Scientist: Which surface of the target does the binder cover?

Colleague: A patch of helices and adjoining loops, running out to the C-terminal tail of an HTH merR-type domain-containing protein from unclassified Candidatus Omnitrophota.

Scientist: The target sequence is: MDDNLVSIEQLAKMLGVSTATINYYTNLGLFKVTDRRGNARLYQKDIAKKLHEQIRQLRKQGYSLRVIQERLDKGYSI

The starting antibody Fv is: VH: EVQLVESGAEVKKPGASVKVSCKASGYTFEIHPITWVRQAPGQGLEWMGWILALLGKTNYAQRLQGRVTMTTDTSTSTAYMELRSLRSDDTAVYYCARNRSINPNSADNKKQPWGQGTLVTVSS VL: DIQMTQSPSSLSASVGDRVTITCRASQSISDELNWYQQKPGKAPKLLISAASRLQSGVPSRFSGSGSGTDFTLTISSLQPDDFATYYCQQVYSNPRTFGQGTKLEIK

This is the structural model for those sequences.
């Protein structure tokens, strides 16, 4: 578990995005801070990586971040 | 190949707790919510709530708020439903069922599997 | 909470009959309604999603229609395998409420 905890800077590098993008997704509730050490936010890299890929795919399909949030809140079901 | 396998039947006394497991296989566990549904003997289906492992997000039936906790273990692809302060009218078969993923283009969305059901009997 | 009312609660029919089961929502749910079949001792099986979308492997004699508040499940020519209990479920909003069920029995 601790081997999967990364800082925002490490996560940004791994995903090929800015730390601002990760902050933005965190503030929207799309990314989850898993742990904190002082002011440093820690993320689970495997979960964040999978989530980022889902967001990317939905964005490519034309979904806004607002619609993505709504889908997550709804808990999709058939 | 998508499968949900639940834990075995349980017999409990009033006031106790029960934790039913639902082990998932054959798909990406984190992106499909798991819904829990129960059915008392001879009765209809009652929606209990869901959990999305990706975000740890839950939604519970208001009737069960305060007594139910749904969790996941992503390392074992297992969902759990814990019901506390059991009463005799909690006697039911408890099902887990897999929702569609948040991604409408996921190939896994074509299957909507249910677990086999877990009988929980609450008797004094 | 959105209430789902099924009609009838039970019904007897013969092989070859056309069977219609209805489901009414207490408020509009668009087309976000599922139909399930359940046999004794078994988990429910999803037949129809989005009011009319037949699931893979479900026989074409099953069909669904409706939107808004009034929904119908139709079996065009009843087969022995179709004797079961049927449930509707709204998936428009949480909680995702079920109808009370319709038991379909052999006459």

I number each chain sequentially, with HC for heavy and LC for light. Residues without either label are the target's.

Colleague: Every structure here, and every gain, loss or tie, is computed rather than measured. Each round is compared with the template, the best design so far.

Scientist: HC Lys57 packs on Leu72 and Asp73, forming a salt bridge with the latter, while HC Arg100 grazes the tail. How does HC K57P + R100Y look for binding?

Colleague: Poor; predicted binding deteriorates. No reliable pose emerges, but proline cannot make that salt bridge, which may explain it.

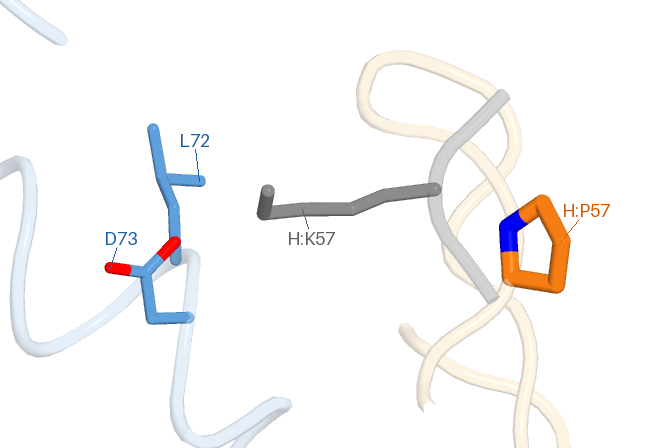
HC K57P beside Leu72 and Asp73, overlaid on the template's pose, with the old side chain gray, the new one orange and target residues blue. The close-ups each come from a single predicted structure, whose polar contacts are dashed; the discussion ignores those that don't recur across predictions.

Scientist: HC Ile102 rests on Gln54 and Leu72, and LC Asn94 brushes Asp73 and Lys74. How would binding shift with HC I102Y + LC N94W?

Colleague: It would probably not shift, so the template stays. The pose is uncertain, leaving it unclear how the rings fit.

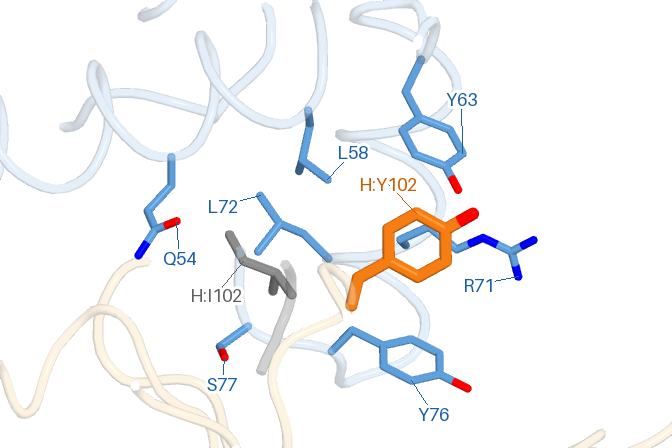
HC I102Y among Gln54, Leu58, Tyr63, Arg71 and Leu72.

Scientist: HC Leu55 lies against Leu51 and Leu72, and HC Lys57 pairs with Asp73. Does HC L55F + K57E bind more tightly than the template?

Colleague: No, less tightly, by prediction. The geometry is unresolved, though glutamate could repel Asp73.

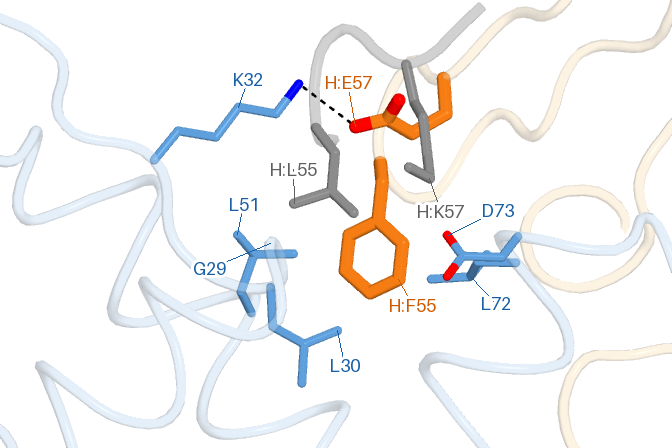
HC L55F + K57E near Leu30, Leu51, Leu72 and Asp73.

Scientist: HC Pro33 sits on Gly75, and LC Val91 skims Lys74 and Ser77. Following HC P33A + LC V91T, how does the binder compare?

Colleague: It is predicted to bind far better and becomes the template. The pose shifts: HC Ala33's backbone hydrogen-bonds to Ser77, LC Thr91 bonds to Tyr76, and HC Ile31 pairs backbones with Ile78, although HC Glu30 loses its salt bridge to Lys50. Replacing proline frees a backbone NH and threonine adds a hydroxyl, so either could help secure the tail.

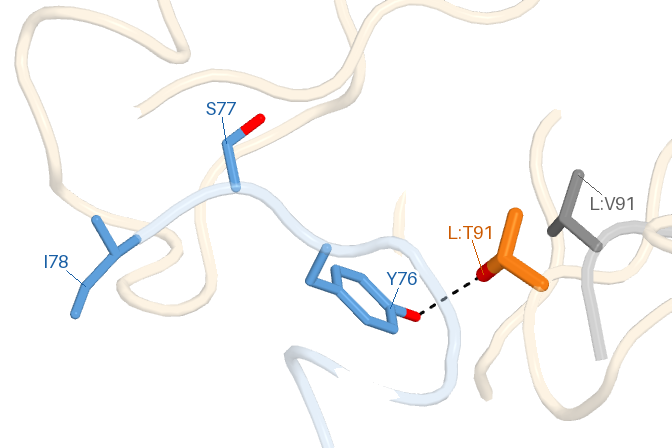
LC V91T with Tyr76, Ser77 and Ile78.

Scientist: HC Asn99 hydrogen-bonds to Gly75's backbone and, through its own backbone, to Ser77. HC Asp108 hardly reaches Gln54. Does HC N99K + D108S reduce affinity?

Colleague: Yes, predicted affinity falls sharply. HC Lys99 keeps the Ser77 bond but merely rests on Gly75, HC Ser108 finds no steady partner, and LC Thr91 releases Tyr76. Asparagine's short amide probably suits this backbone better.

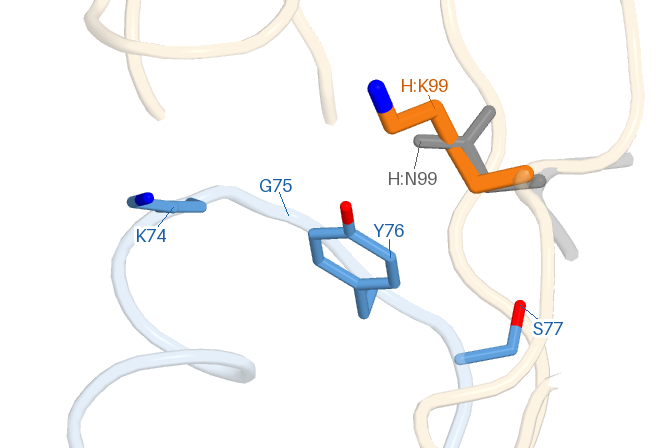
HC N99K with Lys74, Gly75, Tyr76 and Ser77.

Scientist: LC Glu32 forms a salt bridge with Lys74 and bonds to Tyr76, while HC Asn99 holds Gly75 and Ser77. How does HC N99L + LC E32N look?

Colleague: Very poor; modelled binding drops steeply. There is no dependable pose, but losing both an amide and a complementary charge is a plausible cause.

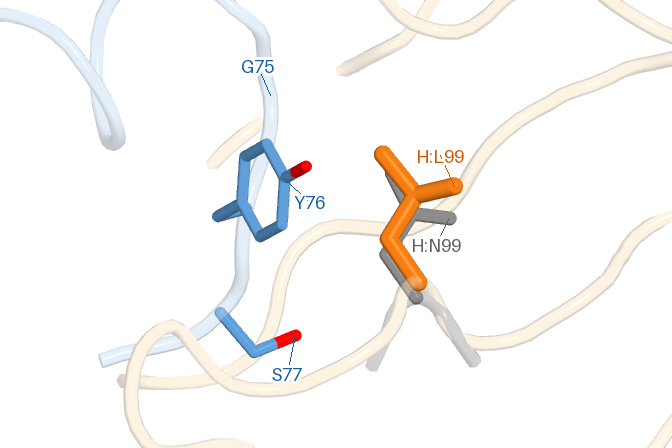
HC N99L with Gly75, Tyr76 and Ser77.

Scientist: HC Thr28 leans on Lys50, and HC Ser101 lightly touches the tail. How would binding shift with HC T28Y + S101N?

Colleague: Probably not at all, and neither is kept. HC Tyr28 still leans on Lys50 and HC Asn101 makes only glancing contact, so little seems gained.

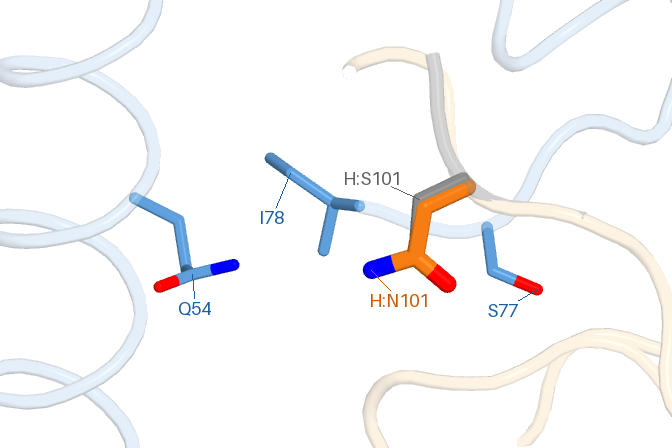
HC S101N with Gln54, Ser77 and Ile78.

Scientist: HC Asp108 grazes Gln54, while LC Asn94 now bonds to Asp73's backbone and packs on Lys74. Does HC D108K + LC N94G bind more tightly?

Colleague: Yes, the prediction is tighter, making this the template. HC Lys108 hydrogen-bonds to Gln54 and HC Glu30 regains its Lys50 salt bridge, while LC Gly94 gives up most contact. Lysine's reach may help, or glycine may relieve crowding.

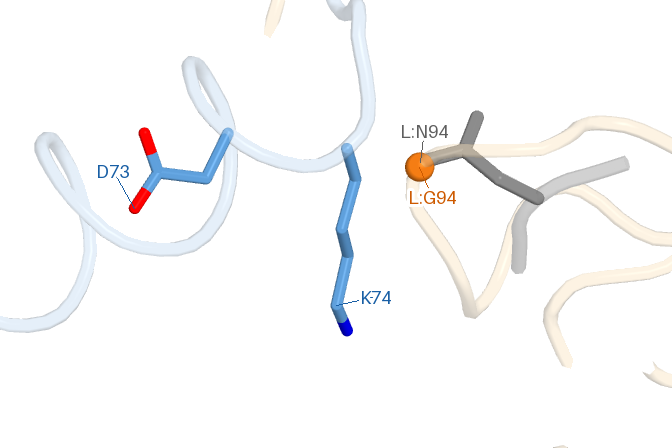
LC N94G with Asp73 and Lys74.

Scientist: HC Leu52 only brushes Leu72, as HC Ser101 does the tail. Following HC L52V + S101I, how does the binder compare?

Colleague: It is expected to bind far worse. HC Val52 stays marginal and HC Ile101 packs on Ser77, but LC Thr91 loses Tyr76 and LC Arg96 loses Gly75. Since asparagine was tolerated at HC 101, a branched hydrophobe may be what disturbs the tail.

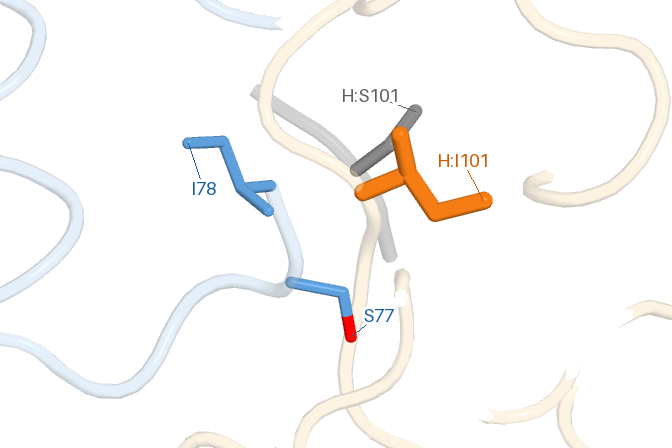
HC S101I with Ser77 and Ile78.

Scientist: HC Lys57 pairs with Asp73. HC Ile102 now nestles among Leu58, Tyr63, Ile68, Arg71 and Leu72, its backbone bonded to Ser77. Does HC K57L + I102G reduce affinity?

Colleague: Yes, computed affinity decreases greatly. No trustworthy pose results, but glycine would empty a largely hydrophobic pocket, and leucine cannot pair with Asp73.

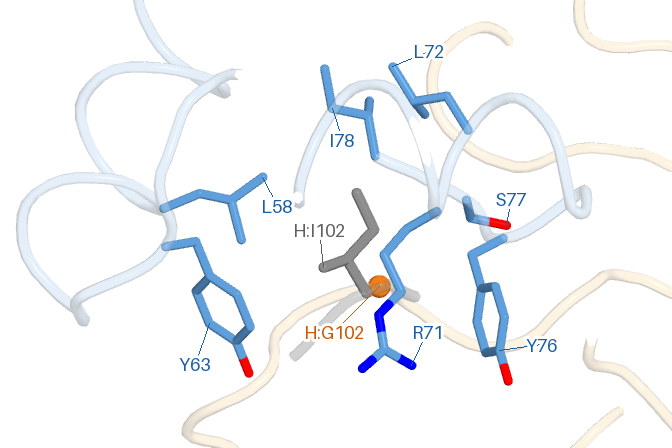
HC I102G overlaid on the template's pose, among Leu58, Tyr63, Arg71 and Leu72.

Scientist: HC Ala33's backbone bonds to Ser77, and HC Lys57 still meets Asp73. How does HC A33Y + K57H look?

Colleague: Very poor; predicted binding is much weaker, with no settled pose. Tyrosine may crowd the tail, and histidine is a short, mostly neutral stand-in for lysine.

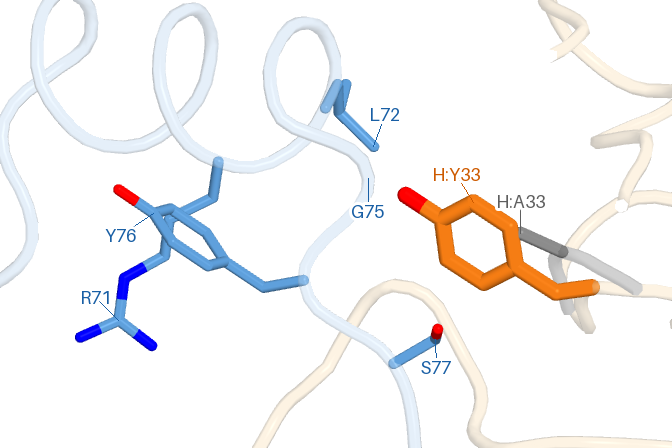
HC A33Y near Leu72, Gly75, Tyr76 and Ser77.

Scientist: HC Leu54 covers Ile47 and Leu51. LC Arg96 bonds to Lys74's backbone and packs on Gly75. How would binding shift with HC L54E + LC R96Y?

Colleague: It would likely weaken a great deal. HC Glu54 keeps Ile47 but loses Leu51, as does HC Leu55. LC Tyr96 retains the Lys74 bond but leaves Gly75. A carboxylate probably sits badly on that greasy patch.

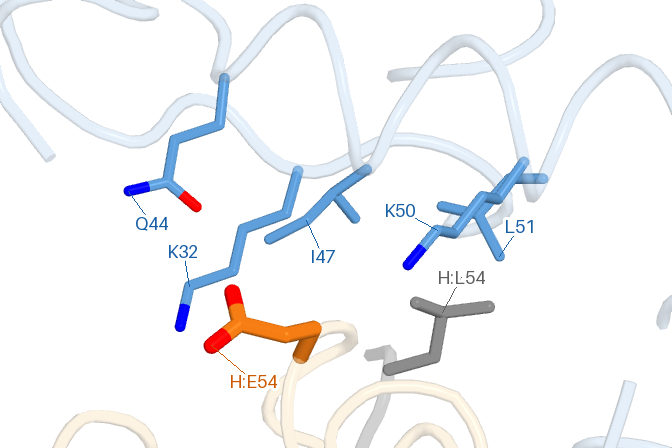
HC L54E near Ile47, Lys50 and Leu51.

Scientist: HC Ile31 packs on Gln54 and Ile78, pairing backbones with the latter, and LC Thr91 bonds to Tyr76. Does HC I31T + LC T91V bind more tightly?

Colleague: No, about as tightly in the prediction, so the template stands. HC Thr31 preserves those contacts, while LC Val91 loses the bond. That hints that HC Ala33 mattered more in the earlier gain.

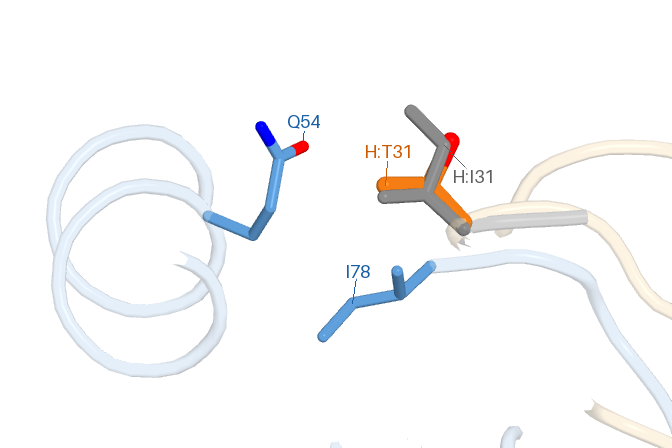
HC I31T with Gln54 and Ile78.

Scientist: LC Gly94 skims Asp73 and Lys74, while LC Arg96 holds Lys74 and Gly75. Following LC G94N + R96Y, how does the binder compare?

Colleague: It is predicted to bind worse. LC Asn94 makes no lasting contact, LC Tyr96 only packs on Lys74, and both LC Glu32 and LC Thr91 lose their Tyr76 bonds. Arginine may fit this loop better, though neither round isolates it.

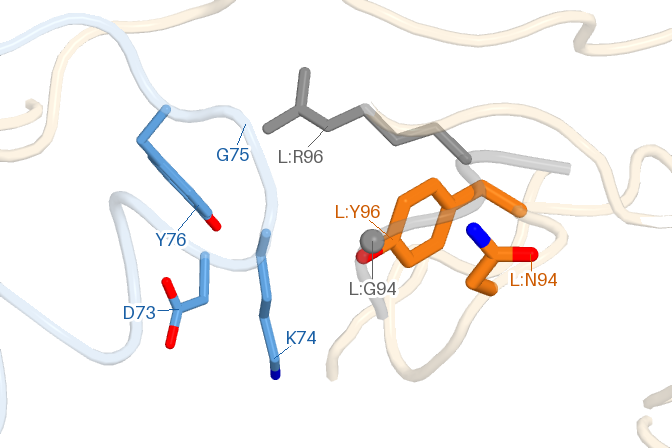
LC G94N + R96Y with Asp73, Lys74, Gly75 and Tyr76.

Scientist: HC His32 rests on Ser77, and LC Gly94 just reaches Asp73 and Lys74. Does HC H32Y + LC G94F reduce affinity?

Colleague: Yes, modelled affinity drops heavily. HC Tyr32 stays on Ser77 and LC Phe94 packs on Lys74, but LC Glu32's bond to Tyr76 goes. Bulk might displace the loop, yet tryptophan at LC 94 was tolerated in the starting design, so the cause is unclear.

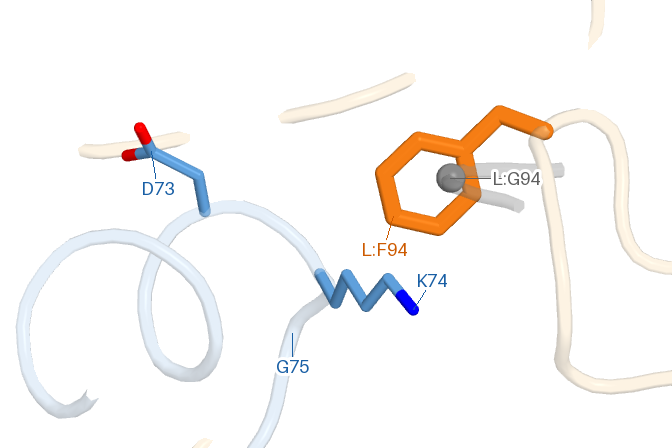
LC G94F with Asp73, Lys74 and Gly75, the template overlaid on the variant's pose.

Scientist: HC His32 contacts Ser77, and HC Leu54 covers Ile47 and Leu51. How does HC H32F + L54V look?

Colleague: Promising: predicted binding improves, and both substitutions enter the template. HC Phe32 and HC Val54 keep the same partners, while HC Leu55 gains Phe31. A snugger nonpolar fit is possible, but the contacts explain little.

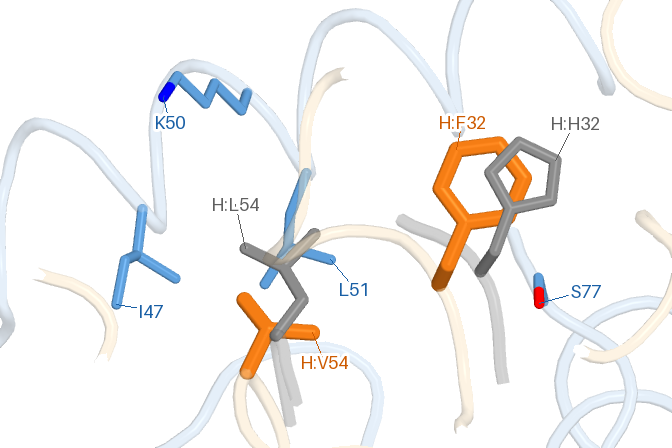
HC H32F + L54V with Ile47, Lys50, Leu51 and Ser77.

Scientist: Which design is best overall?

Colleague: That one, with a confidently modelled interface and far better predicted binding than the start. It carries HC H32F + P33A + L54V + D108K and LC V91T + N94G: VH: EVQLVESGAEVKKPGASVKVSCKASGYTFEIFAITWVRQAPGQGLEWMGWILAVLGKTNYAQRLQGRVTMTTDTSTSTAYMELRSLRSDDTAVYYCARNRSINPNSAKNKKQPWGQGTLVTVSS VL: DIQMTQSPSSLSASVGDRVTITCRASQSISDELNWYQQKPGKAPKLLISAASRLQSGVPSRFSGSGSGTDFTLTISSLQPDDFATYYCQQTYSGPRTFGQGTKLEIK

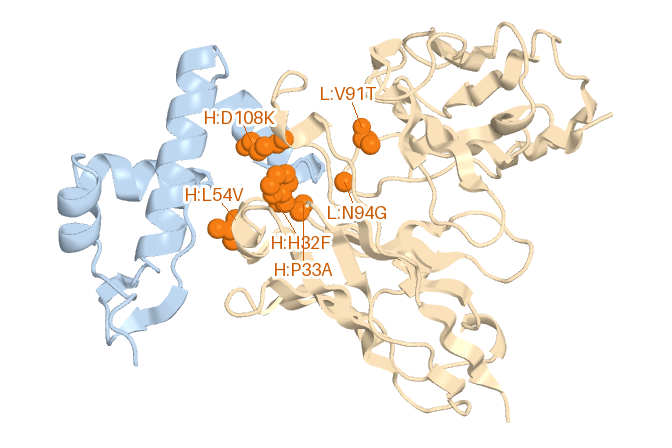
The final complex, target pale blue and binder pale orange, with side chains that differ from the start as orange spheres.

Scientist: So what does this target want?

Colleague: Substitutions came in pairs, so individual credit is tentative. The predictions favor gripping the tail, Gly75 to Ile78, with hydrogen bonds from a small HC Ala33, the amide of HC Asn99 and the backbones of HC 31, 100 and 102. They favor a substantial hydrophobe at HC 102 by Leu58, Tyr63 and Leu72, valine at HC 54 on Ile47 and Leu51, and phenylalanine at HC 32. Around these, HC Lys57 pairs with Asp73, LC Glu32 with Arg71 and Lys74, and HC Glu30 with Lys50, while HC Lys108 reaches Gln54 and LC Arg96 holds Lys74's backbone.

They disfavor replacing HC Lys57, HC Asn99 or LC Arg96, emptying the HC 102 pocket, and placing an acid at HC 54, proline or tyrosine at HC 33, or isoleucine at HC 101. In the final pose's lineage, glycine at LC 94 fares better than phenylalanine.